Biochemist: The target is a bacterial BRCT domain-containing protein, possibly just one domain of it: MRKAYLLVHSETLGSRDQVKAVLNRLPEVLTWRYDLPHSFYILSEADAGTLARRIREESGNKGRFIVTEIASNKYGWLTPESWYLINQKRTKPKS

The starting binder is a nanobody: QVQLVESGGGLVQAGGSLRLSCGASGTLFGISYMGWYRQASGKQRELVASIDGPNKTRYADSVKGRFTISRDNAKNTVYLQMNSLKPEDTAVYYCKALLETRRGAASYWGQGTQVTVSS

The predicted pose of the binder on its target:
Amino acid sequence: MRKAYLLVHSETLGSRDQVKAVLNRLPEVLTWRYDLPHSFYILSEADAGTLARRIREESGNKGRFIVTEIASNKYGWLTPESWYLINQKRTKPKS
Amino acid sequence: QVQLVESGGGLVQAGGSLRLSCGASGTLFGISYMGWYRQASGKQRELVASIDGPNKTRYADSVKGRFTISRDNAKNTVYLQMNSLKPEDTAVYYCKALLETRRGAASYWGQGTQVTVSS
């Protein structure tokens, strides 16, 4: 099943563009979005441990980050596209 | 929806060459990444070659010097030229494209094309 993850990372994992490139290469990553610095929302069918291992491997086996599944108990101020991805686990359709 | 169609797979003798094509159709408003992946029977899907943004190419170590990825942006098509093929290259090859929008990207996959390299 698809799960929505929050990835929060340090600069030692990479810049936004470097982390984007890593996520783009991973078959475990279905979709990503960002709204906040040093973070991504990620859709994946993999568990957190597998996703984290693959991200670290593809980033050169270095850098600090956390990947956590986004629970139902959540609130915040994000774009509609990010909320749709998090809640529906799909990319928001174009209007 | 974006639809990806792979072609060019088949049976080839070791040392031979094949050229895979992956054409994208449908809503095409910003493909930022295209890549080829392969999955051998009983194994995990692995990246073979990718082209990201403005000509950033990457290759798996096992194919460097033998495979070349290229893209035709006008046609939203990516190619994989596979030379000096080995039996270890036998797999289903999948094309992936990412359509990047503002602050996000969605991946699309083709259904795959079989490549079989006989010794």
């Amino acid at each position: 099943m698809r799960k929505a993850y929050l990835l929060v990372h340090s600069e030692t994992l990479g810049s936004r563009d470097q982390v984007k490139a890593v996520l783009n290469r991973l078959p475990e990553v279905l979709t990503w979005r960002y709204d906040l610095p040093h973070s991504f929302y990620i859709l994946s069918e993999a568990d957190a441990g597998t996703l984290a291992r693959r991200i670290r491997e593809e980033s050169g086996n270095k850098g600090r980050f956390i990947v956590t599944e986004i629970a139902s108990n959540k609130y915040g101020w994000l774009t509609p596209e990010s909320w749709y991805l998090i809640n529906q686990k799909r990319t928001k359709p174009k209007s | 929806q974006v639809q990806l169609v792979e072609s060019g797979g088949g049976l080839v003798q070791a040392g031979g060459s094949l050229r895979l094509s992956c054409g994208a159709s449908g809503t095409l408003f910003g493909i930022s990444y295209m890549g080829w992946y392969r999955q051998a029977s009983g194994k995990q899907r692995e990246l073979v070659a990718s082209i990201d943004g403005p000509n950033k190419t990457r290759y798996a170590d096992s194919v460097k010097g033998r495979f070349t990825i290229s893209r035709d942006n006008a046609k939203n098509t990516v190619y994989l030229q596979m030379n000096s093929l080995k039996p270890e290259d036998t797999a289903v090859y999948y094309c992936k494209a990412l359509l990047e929008t503002r602050r996000g990207a969605a991946s699309y996959w083709g259904q795959g094309t079989q490549v079989t390299v006989s010794s």

How does it sit?

Structural biologist: Its CDR3 runs along the target's Leu30 to Tyr34, pairing backbone to backbone. Binder Tyr33, Tyr37 and Lys96 meet the helix end around target Asn24 and Arg25. Numbering is sequential along each chain, not an antibody scheme. Every structure, gain, loss and tie here is computed rather than measured.

Biochemist: What does A105G/S107H do in CDR3?

Structural biologist: It is predicted to diminish binding sharply. Gly105 keeps its backbone pairing with target Trp32 and adds a bond to Thr31, but loses alanine's side-chain contact. His107 reaches target Asn24 and Val29. This round cannot separate their effects, and the start remains the baseline.

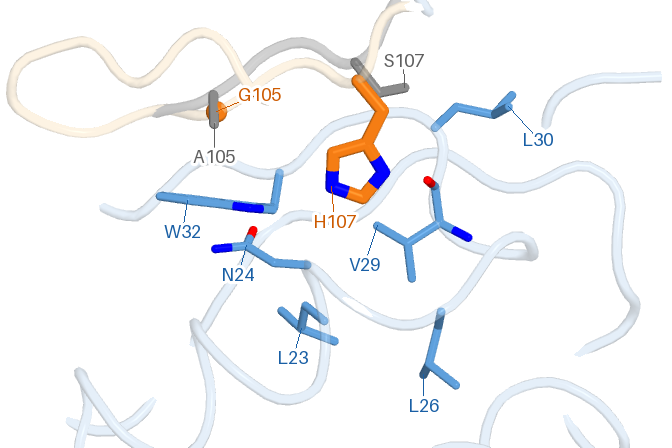
A105G/S107H near target Asn24, Val29, Leu30 and Trp32, with old side chains gray, new ones orange and target residues blue. The close-ups each come from a single predicted structure, whose polar contacts are dashed; some don't hold up in repeat predictions, and the text doesn't count them.

Biochemist: And R103Y, in the same loop?

Structural biologist: The modelled interaction gets weaker. Tyrosine preserves the backbone bond and packing with target Tyr34 but gives up the salt bridge to Asp35, which may contribute.

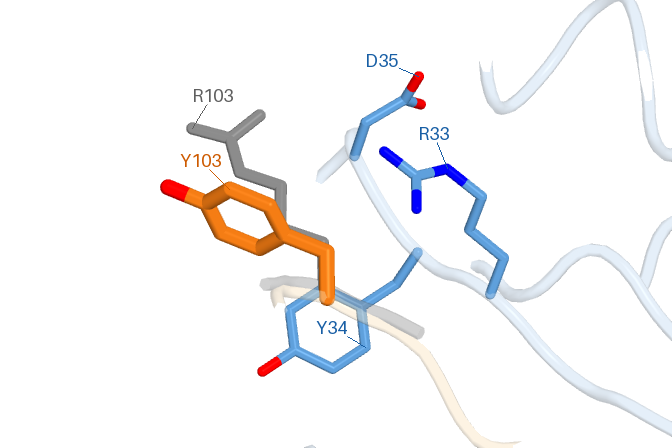
R103Y beside target Tyr34 and Asp35.

Biochemist: What about R58N in CDR2?

Structural biologist: That is predicted to boost binding, and it becomes the baseline. Binder Arg58 puts a positive charge close to target Arg25. Asparagine keeps the contact, presumably without the repulsion.

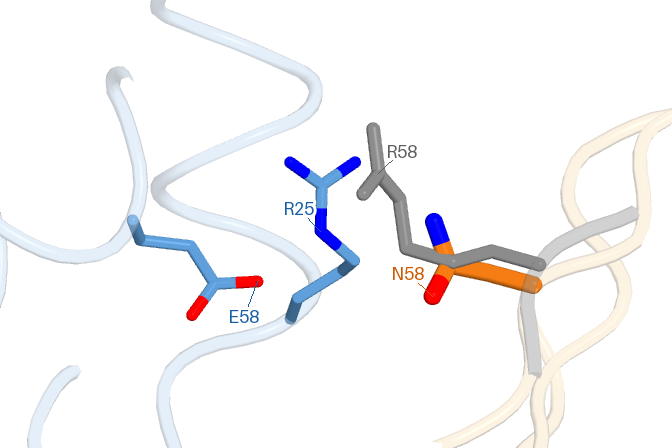
R58N near target Arg25.

Biochemist: Then N58Y?

Structural biologist: It scores below the baseline. Tyrosine still lies against target Arg25, but binder Asp52 and Lys96 lose hydrogen bonds to target Asn24 and Leu26, respectively. Perhaps the ring shifts the fit, so Asn58 stays.

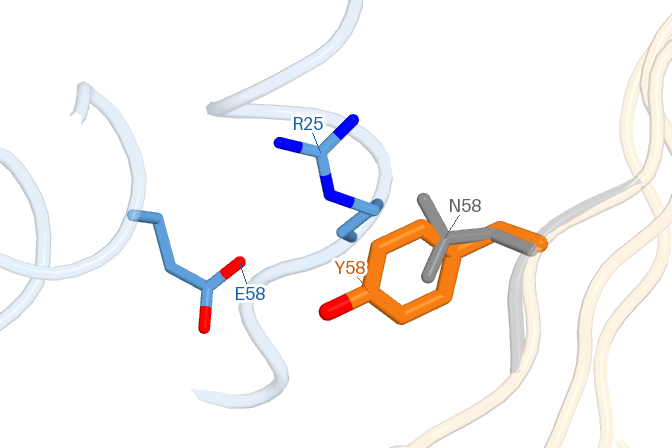
N58Y near target Arg25.

Biochemist: How does R103K fare?

Structural biologist: It is predicted to bind worse. Lysine retains the charge and the same contacts with target Tyr34, and this baseline shows no Asp35 salt bridge to lose. The contacts leave the drop unexplained.

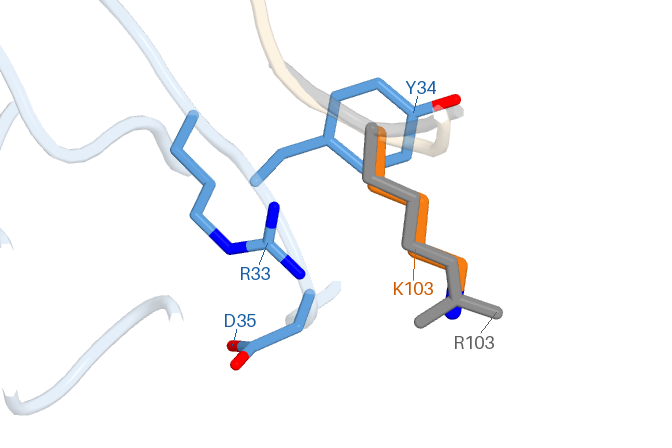
R103K beside target Tyr34 and Asp35.

Biochemist: And L98V/A106T in CDR3?

Structural biologist: The pair is computed to be favorable, and both carry forward. Valine touches target Asn24 as leucine does. Where Ala106 only grazes the target, threonine's hydroxyl bonds to its Thr91. Some contacts elsewhere disappear, and neither substitution can take sole credit.

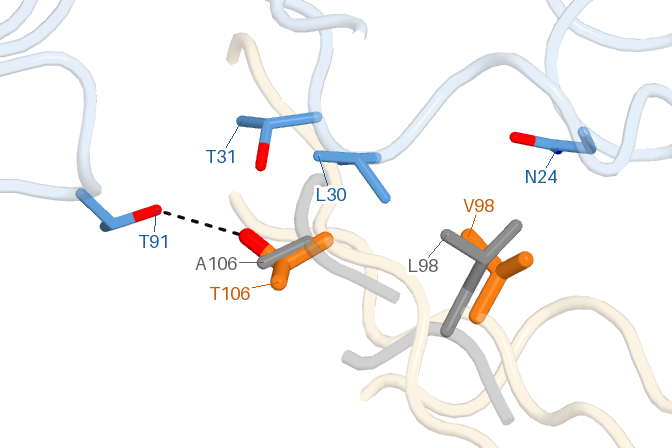
L98V/A106T near target Asn24, Thr31 and Thr91.

Biochemist: What happens with S107I?

Structural biologist: Predicted binding is about the same, so serine stays. Isoleucine gives up hydrogen bonds to the backbone of target Val29 and Leu30. Gains elsewhere, including binder Tyr37 bonding to target Asn24, may compensate.

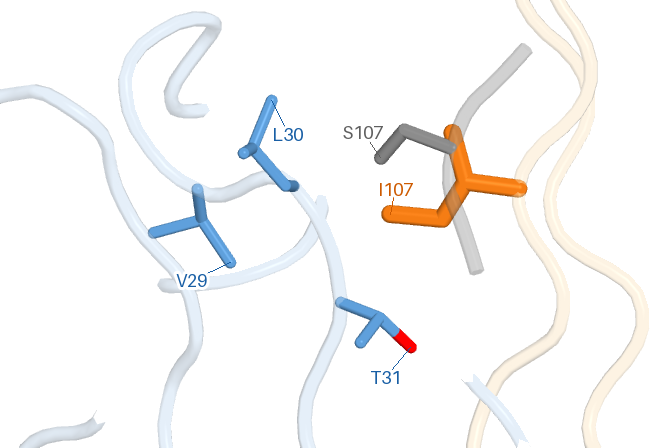
S107I beside target Val29, Leu30 and Thr31.

Biochemist: And V98I/T106V?

Structural biologist: The modelled interaction gets much weaker. Ile98 still meets target Asn24, while Val106, shaped like threonine but lacking its hydroxyl, loses the bond to target Thr91. The previous round loses that bond too without harm, so it is unlikely to be the whole explanation.

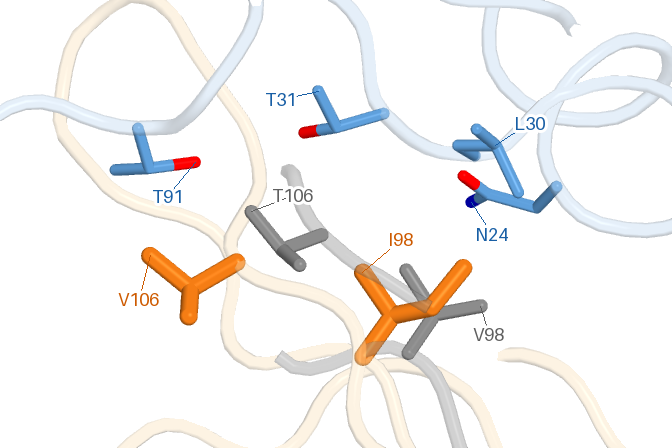
V98I/T106V near target Asn24, Thr31 and Thr91.

Biochemist: What about Y33L/G104R, in CDR1 and CDR3?

Structural biologist: It scores level with the baseline and is not kept. Leucine covers target Asn24 and Arg25 as tyrosine does. Arg104 rests against target Arg33 and Thr91, adding contact that glycine lacks, while binder Thr106 loses its bond to Thr91.

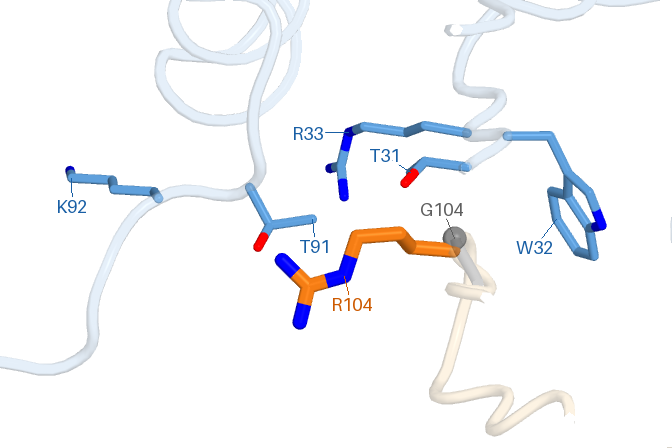
G104R near target Arg33 and Thr91.

Biochemist: And R103E/S107L?

Structural biologist: It is predicted to bind far worse. No reliable placement emerges, so the new contacts are unknown. Glutamate could repel target Asp35, which Arg103 pairs with in this baseline, but leucine may also disturb the pairing at target Leu30.

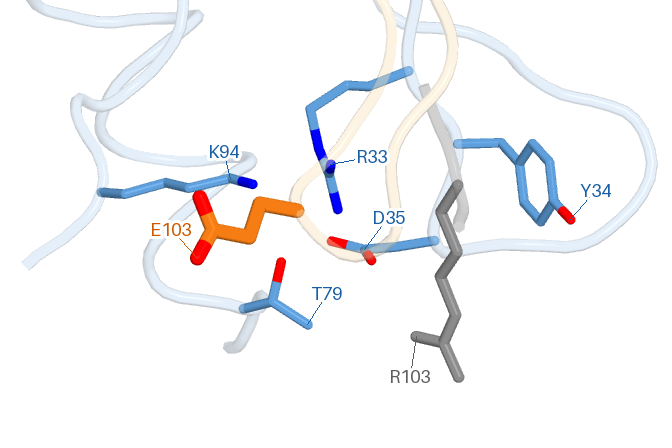
R103E laid onto the earlier design's pose, near target Tyr34 and Asp35.

Biochemist: How about Y33I/T106N?

Structural biologist: That is computed to be unfavorable. Asn106 bonds to target Thr31 as well as Thr91, but Ile33 touches only Asn24, leaving the target's Arg25. That loss might outweigh the added bond, though neither substitution is isolated.

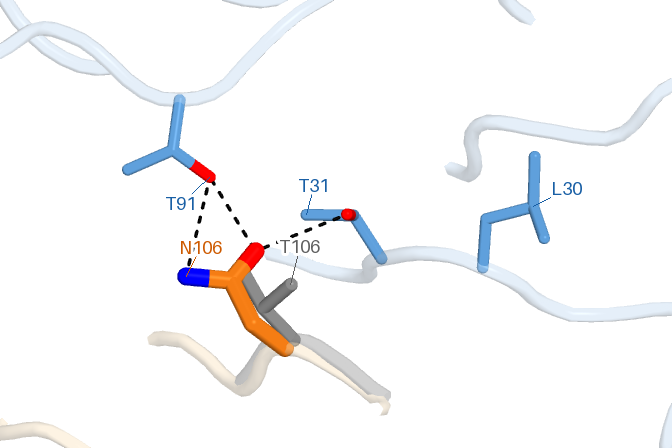
T106N near target Thr31 and Thr91.

Biochemist: What does D52F do in CDR2?

Structural biologist: It is predicted to diminish binding. Aspartate only brushes target Ala21 here, and phenylalanine finds no lasting contact. The ring may simply be left exposed, and it cannot make the hydrogen bond to target Asn24 that Asp52 sometimes forms.

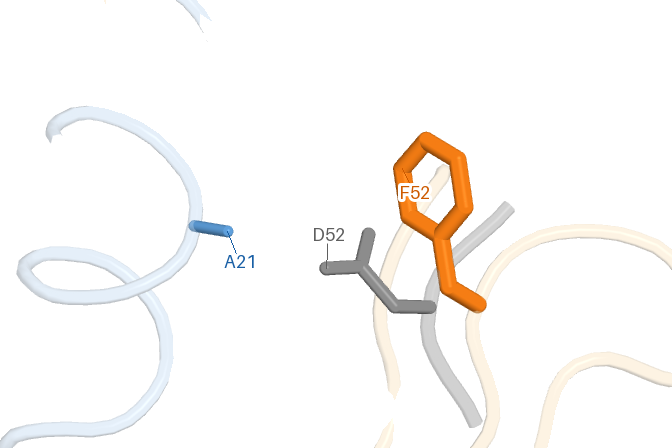
D52F near target Ala21.

Biochemist: And A105S?

Structural biologist: It scores below the baseline. Serine keeps alanine's contacts with target Trp32 and adds a hydrogen bond to its backbone. However, binder Ser107 loses its backbone pairing with target Leu30, and Thr106 its bond to Thr91. Accommodating the hydroxyl may nudge the strand.

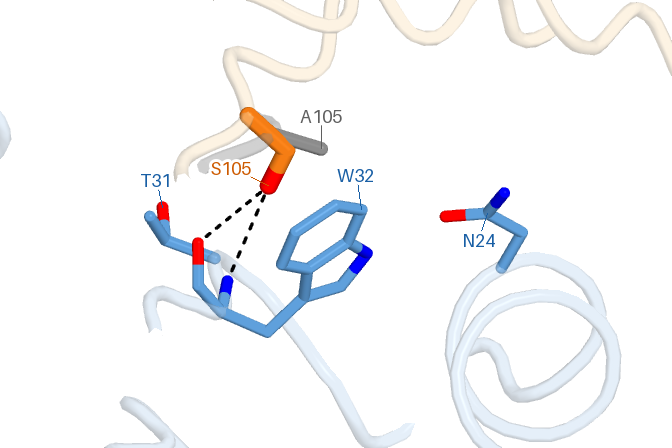
A105S beside target Trp32.

Biochemist: What about V98L/A105Y?

Structural biologist: Predicted binding is much worse, and the complex has no dependable pose. Earlier baselines accommodate Leu98 against target Asn24, so I suspect tyrosine crowds target Trp32, though the pair cannot prove it.

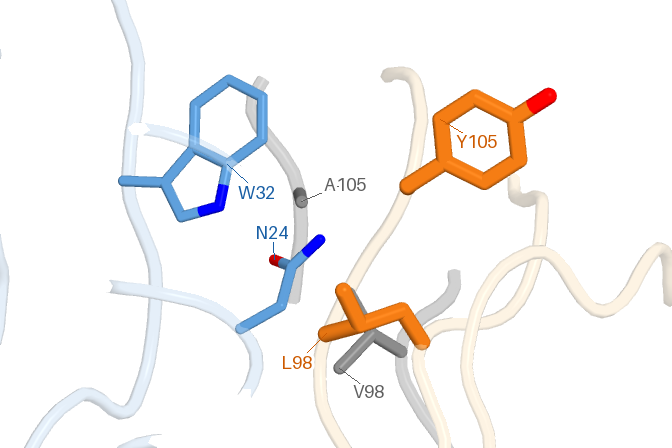
V98L/A105Y laid onto the earlier design's pose, near target Asn24 and Trp32.

Biochemist: And R103K on the present baseline?

Structural biologist: This time the modelled interaction is essentially unchanged, and arginine stays. Lysine holds on to target Tyr34 but loses the Asp35 salt bridge, while binder Arg102 gains a backbone bond to target Arg33. The salt bridge therefore looks dispensable here.

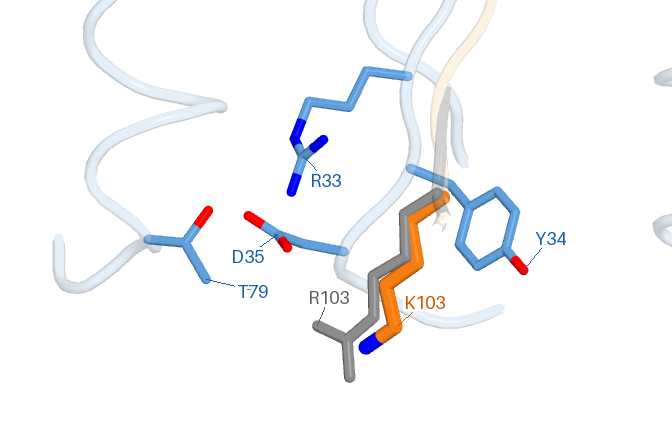
R103K near target Tyr34 and Asp35.

Biochemist: What does A105G do alone?

Structural biologist: The modelled interaction gets stronger, making this the baseline. Glycine loses the methyl contact with target Trp32 but keeps the backbone pairing. Binder Asn58, Glu100 and Ser107 gain contact with target Arg25, Lys20 and Leu30, respectively, as if the loop settles more snugly. That casts suspicion on His107 in the first round, although the baseline differs.

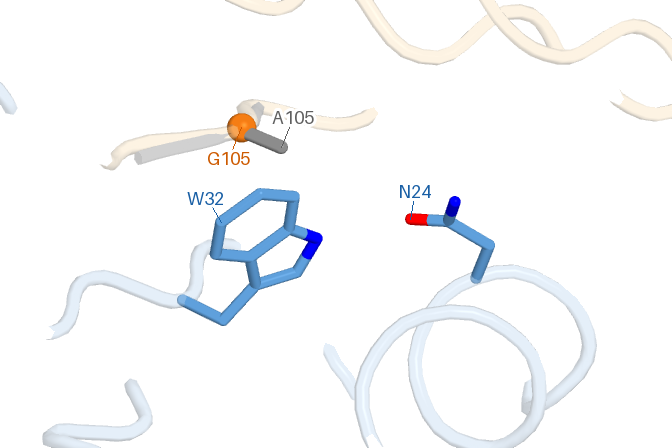
A105G beside target Trp32.

Biochemist: And S32N in CDR1?

Structural biologist: It is computed to be neutral, so serine stays. Ser32 only skims target Asn24, and asparagine makes no consistent contact, as suits a peripheral position.

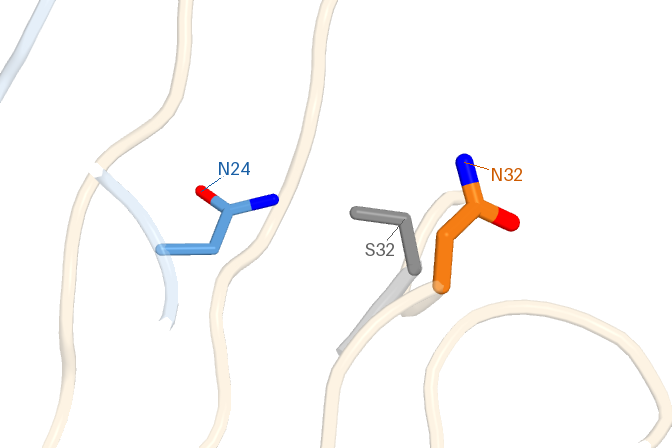
S32N near target Asn24.

Biochemist: What about R102P/G104T in CDR3?

Structural biologist: It is predicted to bind better, and both join the baseline. Proline preserves the backbone bond to target Arg33 and may stiffen the loop. Thr104 lies against that arginine and hydrogen-bonds to it, where glycine hardly reaches. Binder Asp52 regains its bond to target Asn24, while Thr106 loses its bond to Thr91. The credit belongs to the pair.

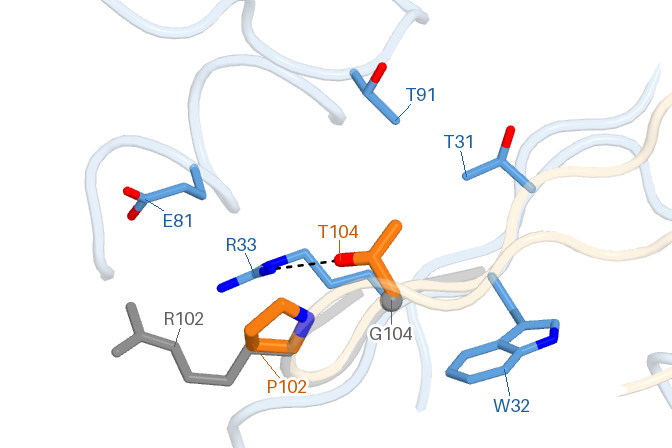
R102P/G104T near target Trp32 and Arg33.

Biochemist: And N58D?

Structural biologist: It scores about even with the baseline, so asparagine stays. Aspartate forms a salt bridge with target Arg25, but the cost of stripping water from the charges may cancel the benefit.

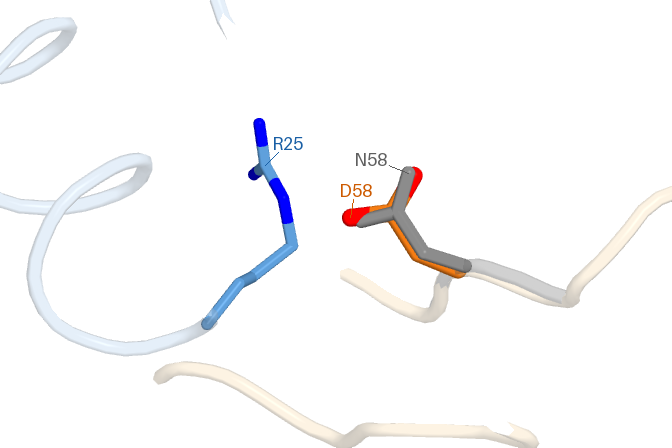
N58D beside target Arg25.

Biochemist: Which design comes out best overall?

Structural biologist: The one carrying R58N/L98V/R102P/G104T/A105G/A106T. It is predicted to bind far better than the start, with a confidently modelled interface.

Its sequence is: QVQLVESGGGLVQAGGSLRLSCGASGTLFGISYMGWYRQASGKQRELVASIDGPNKTNYADSVKGRFTISRDNAKNTVYLQMNSLKPEDTAVYYCKAVLETPRTGTSYWGQGTQVTVSS

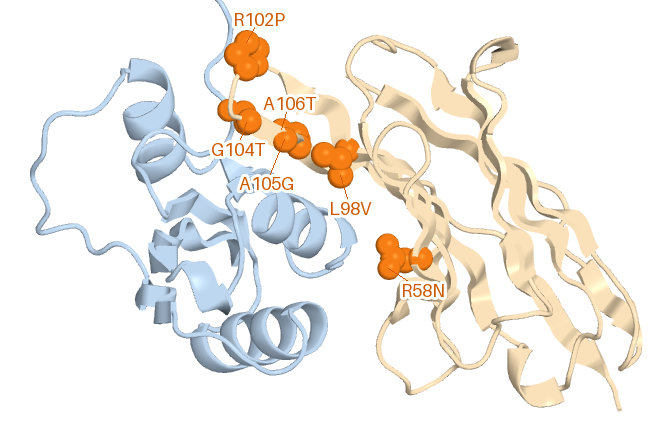
The final complex, with the target pale blue, the binder pale orange and side chains that differ from the start as orange spheres.

Biochemist: So what does this target want from a binder?

Structural biologist: The predictions favor a CDR3 that pairs with the target's backbone at Leu30, Trp32 and Tyr34, through binder Ser107, Gly105 and Arg103. Position 105 does best with no side chain. Arginine is unbeaten at 103, though its salt bridge is absent from the final model. Pro102 with Thr104 suits target Arg33, and Val98 with Thr106 is likewise supported only as a pair.

Around the helix, binder Tyr33 and Leu47 cover target Arg25, while Tyr37, Asp52 and Lys96 supply hydrogen bonds around Asn24. Binder Glu100 pairs with target Lys20, and Trp109 rests on target Pro27. Several of these are never varied, so their support is structural only. Position 58 favors a compact polar side chain, neutral or acidic.

The predictions argue against arginine at 58, aromatic rings at 52, 58 and 103, and anything larger than alanine at 105. Reversing the charge at 103 also looks risky, though it appears only alongside another substitution.